The starting design is a nanobody of 114 residues that finds no confident pose on its target, an SCP2 sterol-binding domain-containing protein from Chloroflexota.

Target sequence: MPTIKQLFEWMPQYANEAAIQGVTKTIQFNVTGDDEGQYYIQVADGKVDTGEGAIENPDATITTPADVWLQITSGQLNGAVAYMTGKFKATGDLTVLMAMQNWFNMPGG

Starting nanobody: QVQLVESGGGLVQAGGSLRLSCAASGSVTSSHSMGWYRQAPGKQRELVAAINGDGTIYYADSVKGRFTLSRDNAKNTVYLQMNSLKPEDTAVYYCNVGWMGRYWGQGTQVTVSS

Predicted structure:
Amino acid sequence: MPTIKQLFEWMPQYANEAAIQGVTKTIQFNVTGDDEGQYYIQVADGKVDTGEGAIENPDATITTPADVWLQITSGQLNGAVAYMTGKFKATGDLTVLMAMQNWFNMPGG
Amino acid sequence: QVQLVESGGGLVQAGGSLRLSCAASGSVTSSHSMGWYRQAPGKQRELVAAINGDGTIYYADSVKGRFTLSRDNAKNTVYLQMNSLKPEDTAVYYCNVGWMGRYWGQGTQVTVSS
């Protein structure tokens, strides 16, 4: 399992170029727990960029323990189940949360 | 590469039963979450049931007690047993697996007549 920082560093290389065409959205992640930190994902101009810190006016904000997010991204935990059972929080444009799953070609293993 | 093939849909009268199957191929293992979503015309796709890598199972409130999800790890296949079907269960049912639910099947139609 990668660290949460490694996950965000890797995500741009897994971008699904076809799925992100015409997309202009940003997502703020507030990671909680022992590995707490802030990260963002920015999709614009046919590219995915990520970074550490806070971004202004994100389209959606996800607040999640690091381990929960790592389990979702590895495919061990269904993200919709995690949201509906309160394992992470999301605010803002929740349609972005659903769309994000198509932006990346990350195998579920 | 992951491919998902759903089967088992059809037309059934209210009160009836159907069993859906989703066979996964490629790099899917028993550590992966697999689930079923459904979408009726003009509505958003909604989660129906999912089984996680640790074996825990979630059901939407609208199907609890009527639907049963099970997994055959040797075949990388999940089954959705749908009992006591209602017209409001009419939808295309999609199997889903992978990172953030990245991989989707083509869907199987379930139609419940009154």
């Amino acid at each position: 399992m990668p660290t949460i920082k490694q996950l965000f560093e890797w995500m741009p290389q897994y971008a699904n170029e076809a799925a992100i065409q015409g997309v202009t959205k940003t997502i703020q992640f507030n990671v909680t727990g022992d590995d707490e930190g802030q990260y963002y994902i920015q999709v614009a101009d046919g590219k995915v960029d990520t970074g550490e810190g806070a971004i202004e006016n994100p389209d959606a904000t996800i607040t999640t323990p690091a381990d929960v997010w790592l389990q979702i991204t590895s495919g061990q935990l269904n993200g919709a189940v995690a949201y509906m059972t309160g394992k992470f929080k999301a605010t803002g444009d929740l349609t972005v949360l659903m769309a994000m799953q198509n932006w990346f070609n990350m195998p579920g293993g | 590469q992951v491919q998902l093939v759903e089967s088992g849909g059809g037309l059934v009268q209210a009160g009836g039963s159907l069993r859906l199957s989703c066979a996964a191929s490629g790099s899917v293992t028993s550590s992966h979450s697999m689930g079923w979503y459904r979408q009726a015309p003009g509505k958003q796709r909604e989660l129906v049931a999912a089984i996680n890598g640790d074996g825990t199972i979630y059901y939407a409130d609208s199907v609890k007690g009527r639907f049963t999800l099970s997994r055959d790890n040797a075949k990388n296949t999940v089954y959705l047993q749908m009992n006591s079907l209602k017209p409001e269960d009419t939808a295309v049912y999609y199997c889903n697996v992978g990172w953030m639910g990245r991989y989707w099947g083509q869907g199987t139609q379930v139609t419940v007549s009154s």

All structures and binding effects described here are computed, not measured. Numbering runs sequentially along each chain rather than by an antibody scheme, and every swap is in the nanobody.

The first mutant combines serine 31 to threonine, glycine 53 to valine and methionine 100 to lysine. Predicted binding is far higher, and this becomes the working design. In CDR1, Thr31 only grazes target Gly75, Gln76 and Gly109. In CDR2, Val53 rests against target Gln76, with a hydrogen bond between their backbones. In CDR3, Lys100 hydrogen-bonds to the backbone of target Met106. This mutant alone cannot apportion the credit.

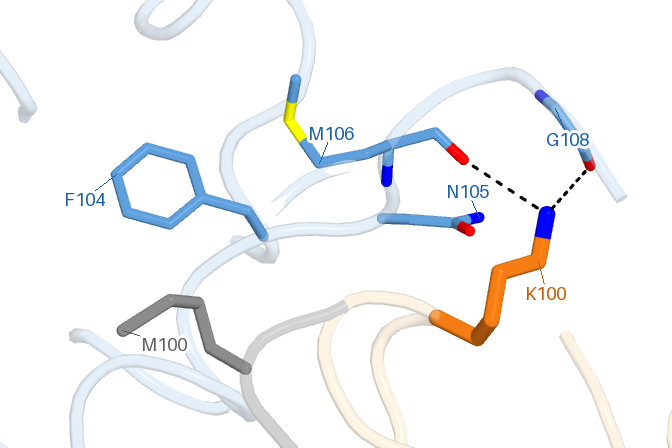
Methionine 100 to lysine near target Phe104 and Met106, with the old binder laid onto the new pose, the old side chain gray, the new orange and target residues blue. Here and below, any dashes link polar atoms that lie close in one sampled model; the discussion ignores those that don't recur across predictions.

The asparagine 52 to aspartate mutant is expected to bind far worse. Asn52, in CDR2, lies against target Leu77 and hydrogen-bonds to the backbone of target Asn78; with aspartate there is no reliable pose. Aspartate keeps the shape but adds a charge and cannot donate a hydrogen bond, which may explain the loss.

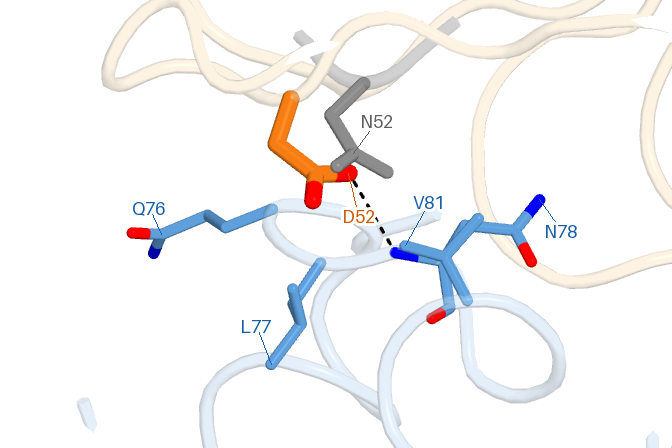
Asparagine 52 to aspartate beside target Leu77 and Asn78.

Threonine 31 to histidine gives a much poorer predicted binder than the working design. Thr31 merely brushes the target, yet the mutant has no convincing placement. Such light contacts do not explain this, though the ring may be too bulky.

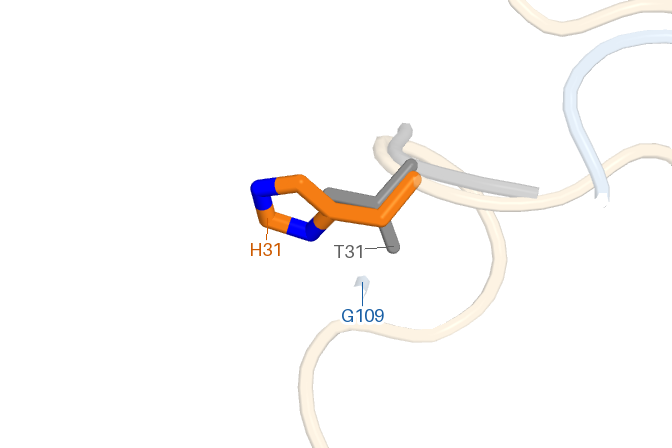
Threonine 31 to histidine near target Gly109, overlaid on the earlier pose.

With histidine 32 to glutamine, glycine 98 to aspartate and arginine 102 to phenylalanine, modelled binding weakens sharply. In the working design, His32 of CDR1 leans on target Gly75; in CDR3, Gly98 grazes target Gln101 and the Arg102 backbone bonds to target Asn102. The mutant does not dock with confidence, and no single swap can be blamed.

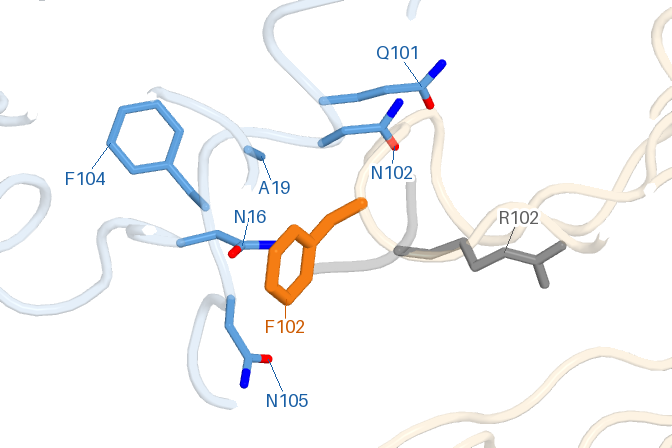
Arginine 102 to phenylalanine near target Asn16 and Asn102, overlaid on the earlier pose.

For asparagine 52 to isoleucine, computed binding is far lower. Isoleucine could in principle pack against target Leu77, but its side chain cannot bond to the backbone of target Asn78, and no dependable pose emerges. Both replacements at this position lack the amide, suggesting that its hydrogen bond matters.

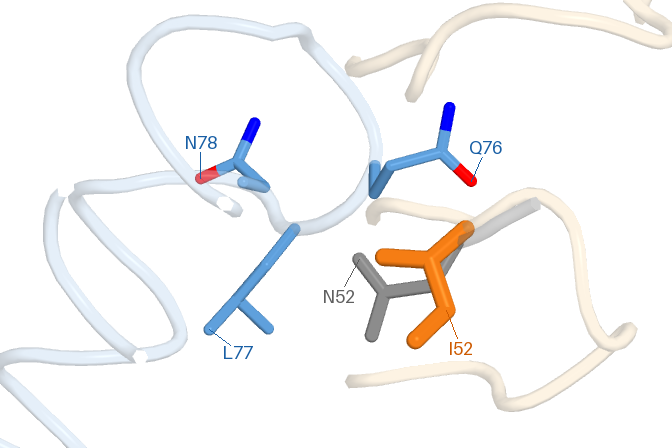
Asparagine 52 to isoleucine beside target Leu77 and Asn78, overlaid on the earlier pose.

The mutant carrying histidine 32 to tyrosine, tyrosine 58 to phenylalanine and tryptophan 99 to phenylalanine is predicted to bind much worse. Its placement is uncertain, and all the replaced residues sit at the interface. His32 meets target Gly75, while Tyr58 of CDR2 covers target Val81, Met84 and Thr85. Trp99 of CDR3 nestles among target Met11, Trp69, Ile72, Thr73, Met100, Gln101, Phe104 and Met106. A smaller ring might underfill that largely hydrophobic pocket, although the other swaps could be responsible.

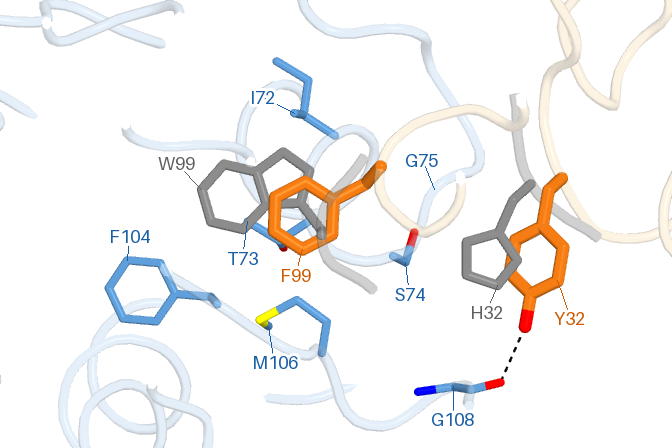
Tryptophan 99 to phenylalanine and histidine 32 to tyrosine, with target Ile72, Gly75, Phe104 and Met106.

Lysine 100 to methionine makes a far weaker binder than the working design in the model. The bond to the backbone of target Met106 needs a donor that methionine's side chain lacks, and the pose becomes uncertain. This isolated reversal suggests that Lys100 contributes to the first mutant's gain.

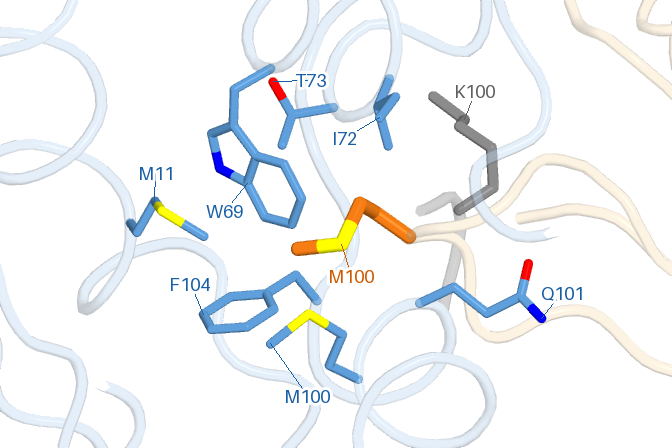
Lysine 100 to methionine, overlaid on the earlier pose, with target Met11, Trp69 and Phe104.

When asparagine 96 to glycine is applied, predicted binding drops steeply. Asn96, at the base of CDR3, hydrogen-bonds to target Asn102; the mutant has no settled pose. Glycine removes the polar side chain and may also loosen the loop.

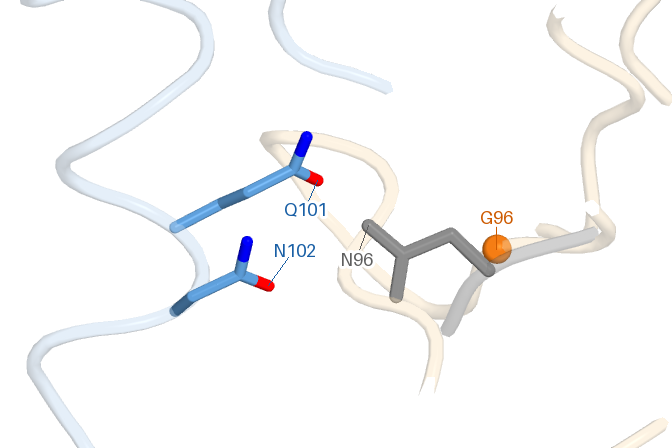
Asparagine 96 to glycine near target Gln101 and Asn102, overlaid on the earlier pose.

For arginine 102 to leucine, predicted binding is higher, and the swap joins the working design. Where the Arg102 backbone bonds to target Asn102, Leu102 only skims target Asn16 and Asn102. The bonds from Asn96 to target Asn102 and from Lys100 to target Met106 also disappear, so the contacts do not account for the gain.

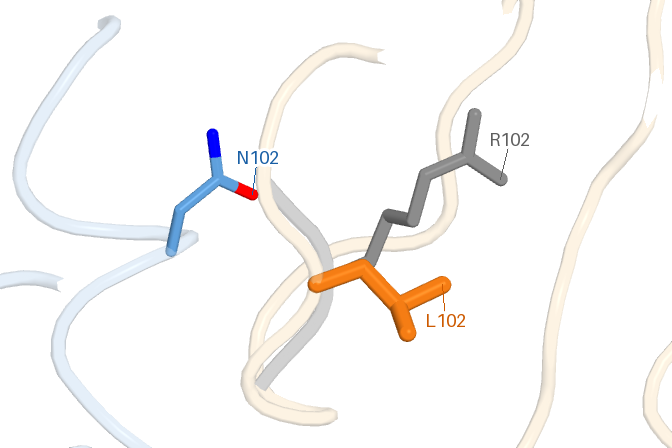
Arginine 102 to leucine beside target Asn102.

The mutant pairing tryptophan 99 to phenylalanine with glycine 101 to serine is expected to bind far worse. Besides filling its pocket, Trp99 here donates a hydrogen bond to the backbone of target Ile72, which a phenyl ring cannot do. Gly101, also in CDR3, uses its backbone to bond to target Asn16 and Phe104. No reliable pose remains, and either swap could be the cause.

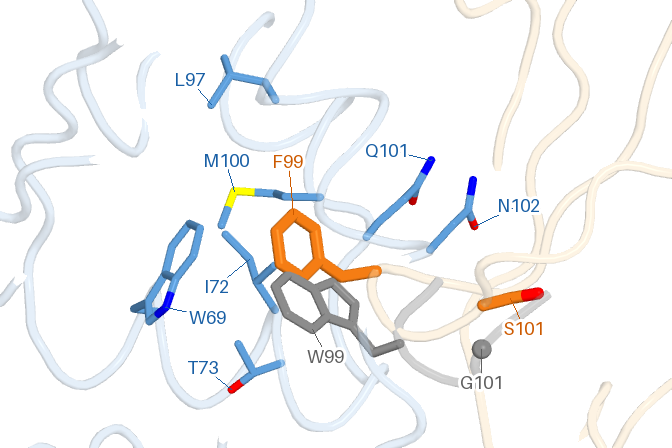
Tryptophan 99 to phenylalanine and glycine 101 to serine, overlaid on the earlier pose, with target Trp69, Ile72 and Asn102.

Tyrosine 103 to serine yields a better predicted binder than the working design and is kept. Tyr103, at the end of CDR3, lies on target Ala18 and Ala19 and bonds to their backbone, whereas Ser103 makes no lasting contact. Meanwhile the Leu102 backbone gains a bond to target Asn102. Shedding the ring may let the loop settle more comfortably.

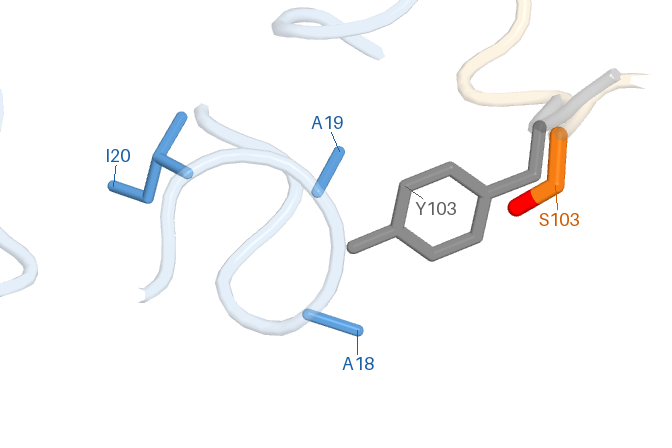
Tyrosine 103 to serine near target Ala18, Ala19 and Ile20.

When lysine 100 to methionine is applied to this working design, binding should weaken greatly. Lys100 now pairs its backbone with that of target Phe104, and the mutant again lacks a credible pose. Methionine could make the same backbone bond, so the side chain may matter through how it positions the loop.

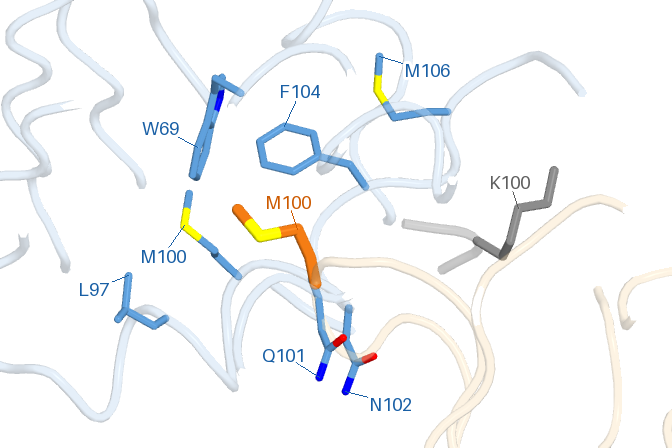
Lysine 100 to methionine, overlaid on the earlier pose, with target Trp69, Phe104 and Met106.

For glycine 98 to alanine together with leucine 102 to glutamine, computed binding is higher, and both enter the working design. Ala98 packs against target Gln101, which glycine only grazes. The backbone bond at position 102 moves from target Asn102 to target Asn16. Framework Tyr37 gains a hydrogen bond to target Gln101, and Asn96 gains bonds to target Gln101 and Asn102. A snugger fit around these amides plausibly helps, though neither swap is tested alone.

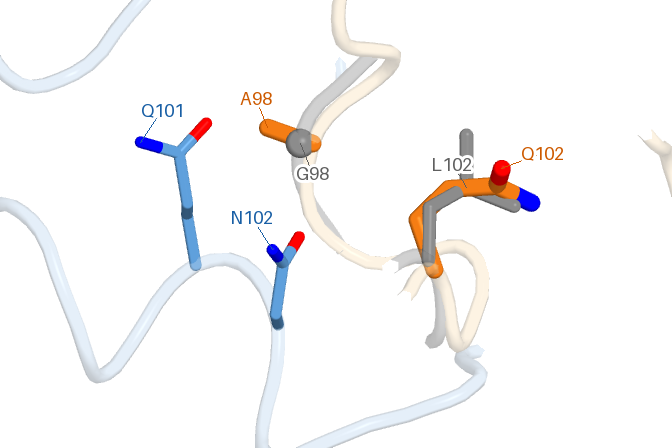
Leucine 102 to glutamine and glycine 98 to alanine, with target Gln101 and Asn102.

On this background, the lysine 100 to methionine mutant is predicted to bind far worse. Lys100 bonds to the backbones of target Phe104 and Met106. In a shifted pose, the methionine instead packs against target Met11, Tyr14, Thr73 and Phe104 and pairs backbones with target Thr73. The nanobody's Val2, His32 and Val97 reach target Met106, but His32 leaves target Gly75, and Tyr37 loses target Asn78 and Met98. A greasy side chain here may compete for the patch that Trp99 uses, which could also explain the earlier methionine mutants.

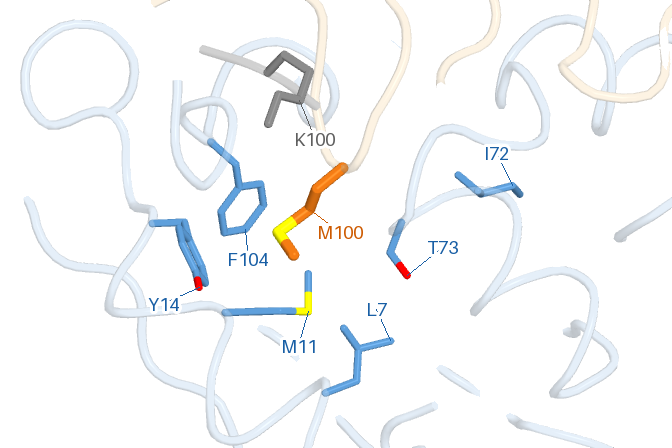
Lysine 100 to methionine among target Met11, Tyr14, Thr73 and Phe104, with the old binder laid onto the new pose.

Serine 33 to leucine with alanine 50 to methionine gives a much weaker predicted binder than the working design. Ser33 of CDR1 and Ala50 of CDR2 both sit against target Asn78, and Ser33 pairs backbones with target Gly75. The mutant cannot be placed with confidence, perhaps because one or both larger side chains crowd this target loop.

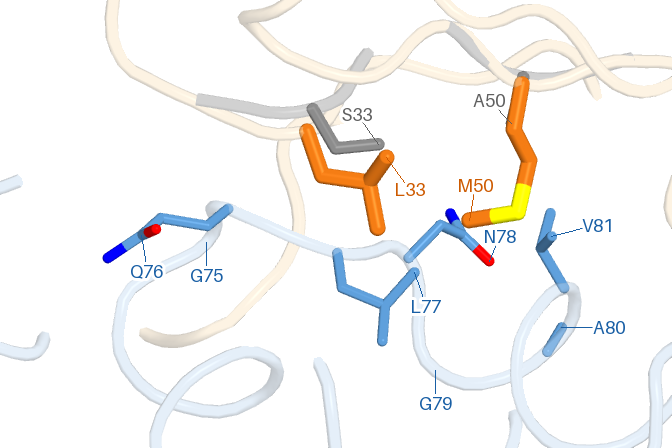
Serine 33 to leucine and alanine 50 to methionine near target Gly75 and Asn78, overlaid on the earlier pose.

With glycine 101 to serine alone, modelled binding weakens greatly. Ser101 keeps the backbone bond to target Asn16 but loses the one to target Phe104. Lys100 also loses its bond to target Phe104, and His32 slips off target Gly75. The loop probably needs glycine's small size or conformational freedom to lie against the target backbone.

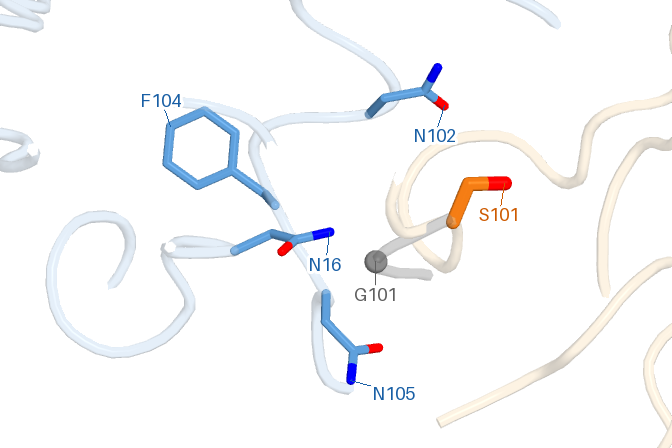
Glycine 101 to serine near target Asn16 and Phe104.

For threonine 31 to glutamate with glycine 101 to serine, predicted binding is far lower. Thr31 brushes target Ser74 and Gly75, and Glu31 is similarly peripheral, near target Gly75, Gln76 and Gly109. Ser101 trades glycine's backbone bonds for faint contact with target Asn16, Asn102 and Phe104, while Tyr37 and Asn96 lose their bonds to target Gln101. Since the serine is costly by itself, glutamate's effect stays unknown.

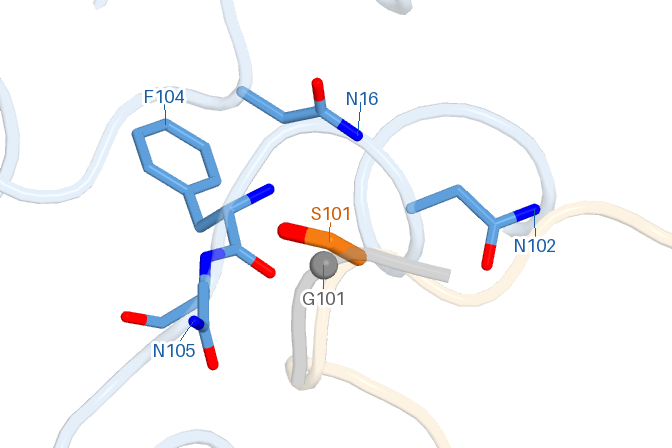
Glycine 101 to serine with target Asn16, Asn102 and Phe104.

The best design overall carries Thr31, Val53, Ala98, Lys100, Gln102 and Ser103. It has a confident modelled interface and is predicted to bind far better than the start.

Final nanobody: QVQLVESGGGLVQAGGSLRLSCAASGSVTSTHSMGWYRQAPGKQRELVAAINVDGTIYYADSVKGRFTLSRDNAKNTVYLQMNSLKPEDTAVYYCNVAWKGQSWGQGTQVTVSS

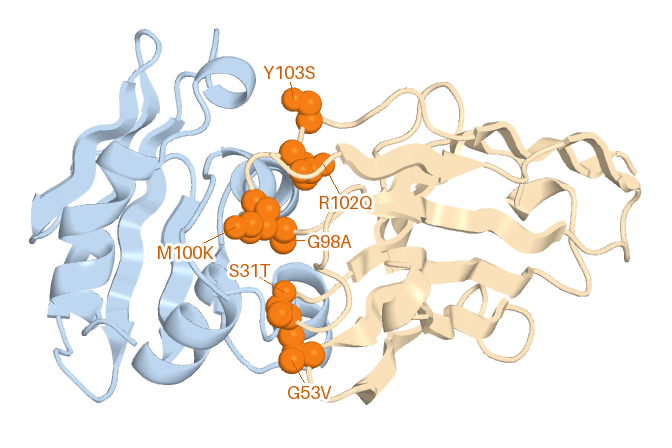
The final complex, target pale blue and nanobody pale orange, with side chains that differ from the start as orange spheres.

The predictions favor a CDR3 that places a large aromatic, Trp99, among target Trp69, Ile72, Phe104 and Met106, followed by Lys100 and Gly101 bonding to the target backbone. They also favor the amide of Asn96 facing target Gln101 and Asn102, with a small Ala98 alongside. Leucine and glutamine both suit position 102, and serine is preferred to tyrosine at 103.

Along the target loop from Gly75 to Asn78, the favored arrangement has the amide of Asn52, small residues at 33 and 50, and packing from His32 and Val53. Tyr58 and framework Leu47 cover the helix around target Val81, while framework Tyr37 and Trp104 meet target Met98, though none of these is varied alone.

The clearest swaps to avoid, by prediction, are histidine at 31, aspartate or isoleucine at 52, glycine at 96, methionine at 100 and serine at 101. Phenylalanine at 99 and added bulk at 33 or 50 are also suspect, but are seen only in combination.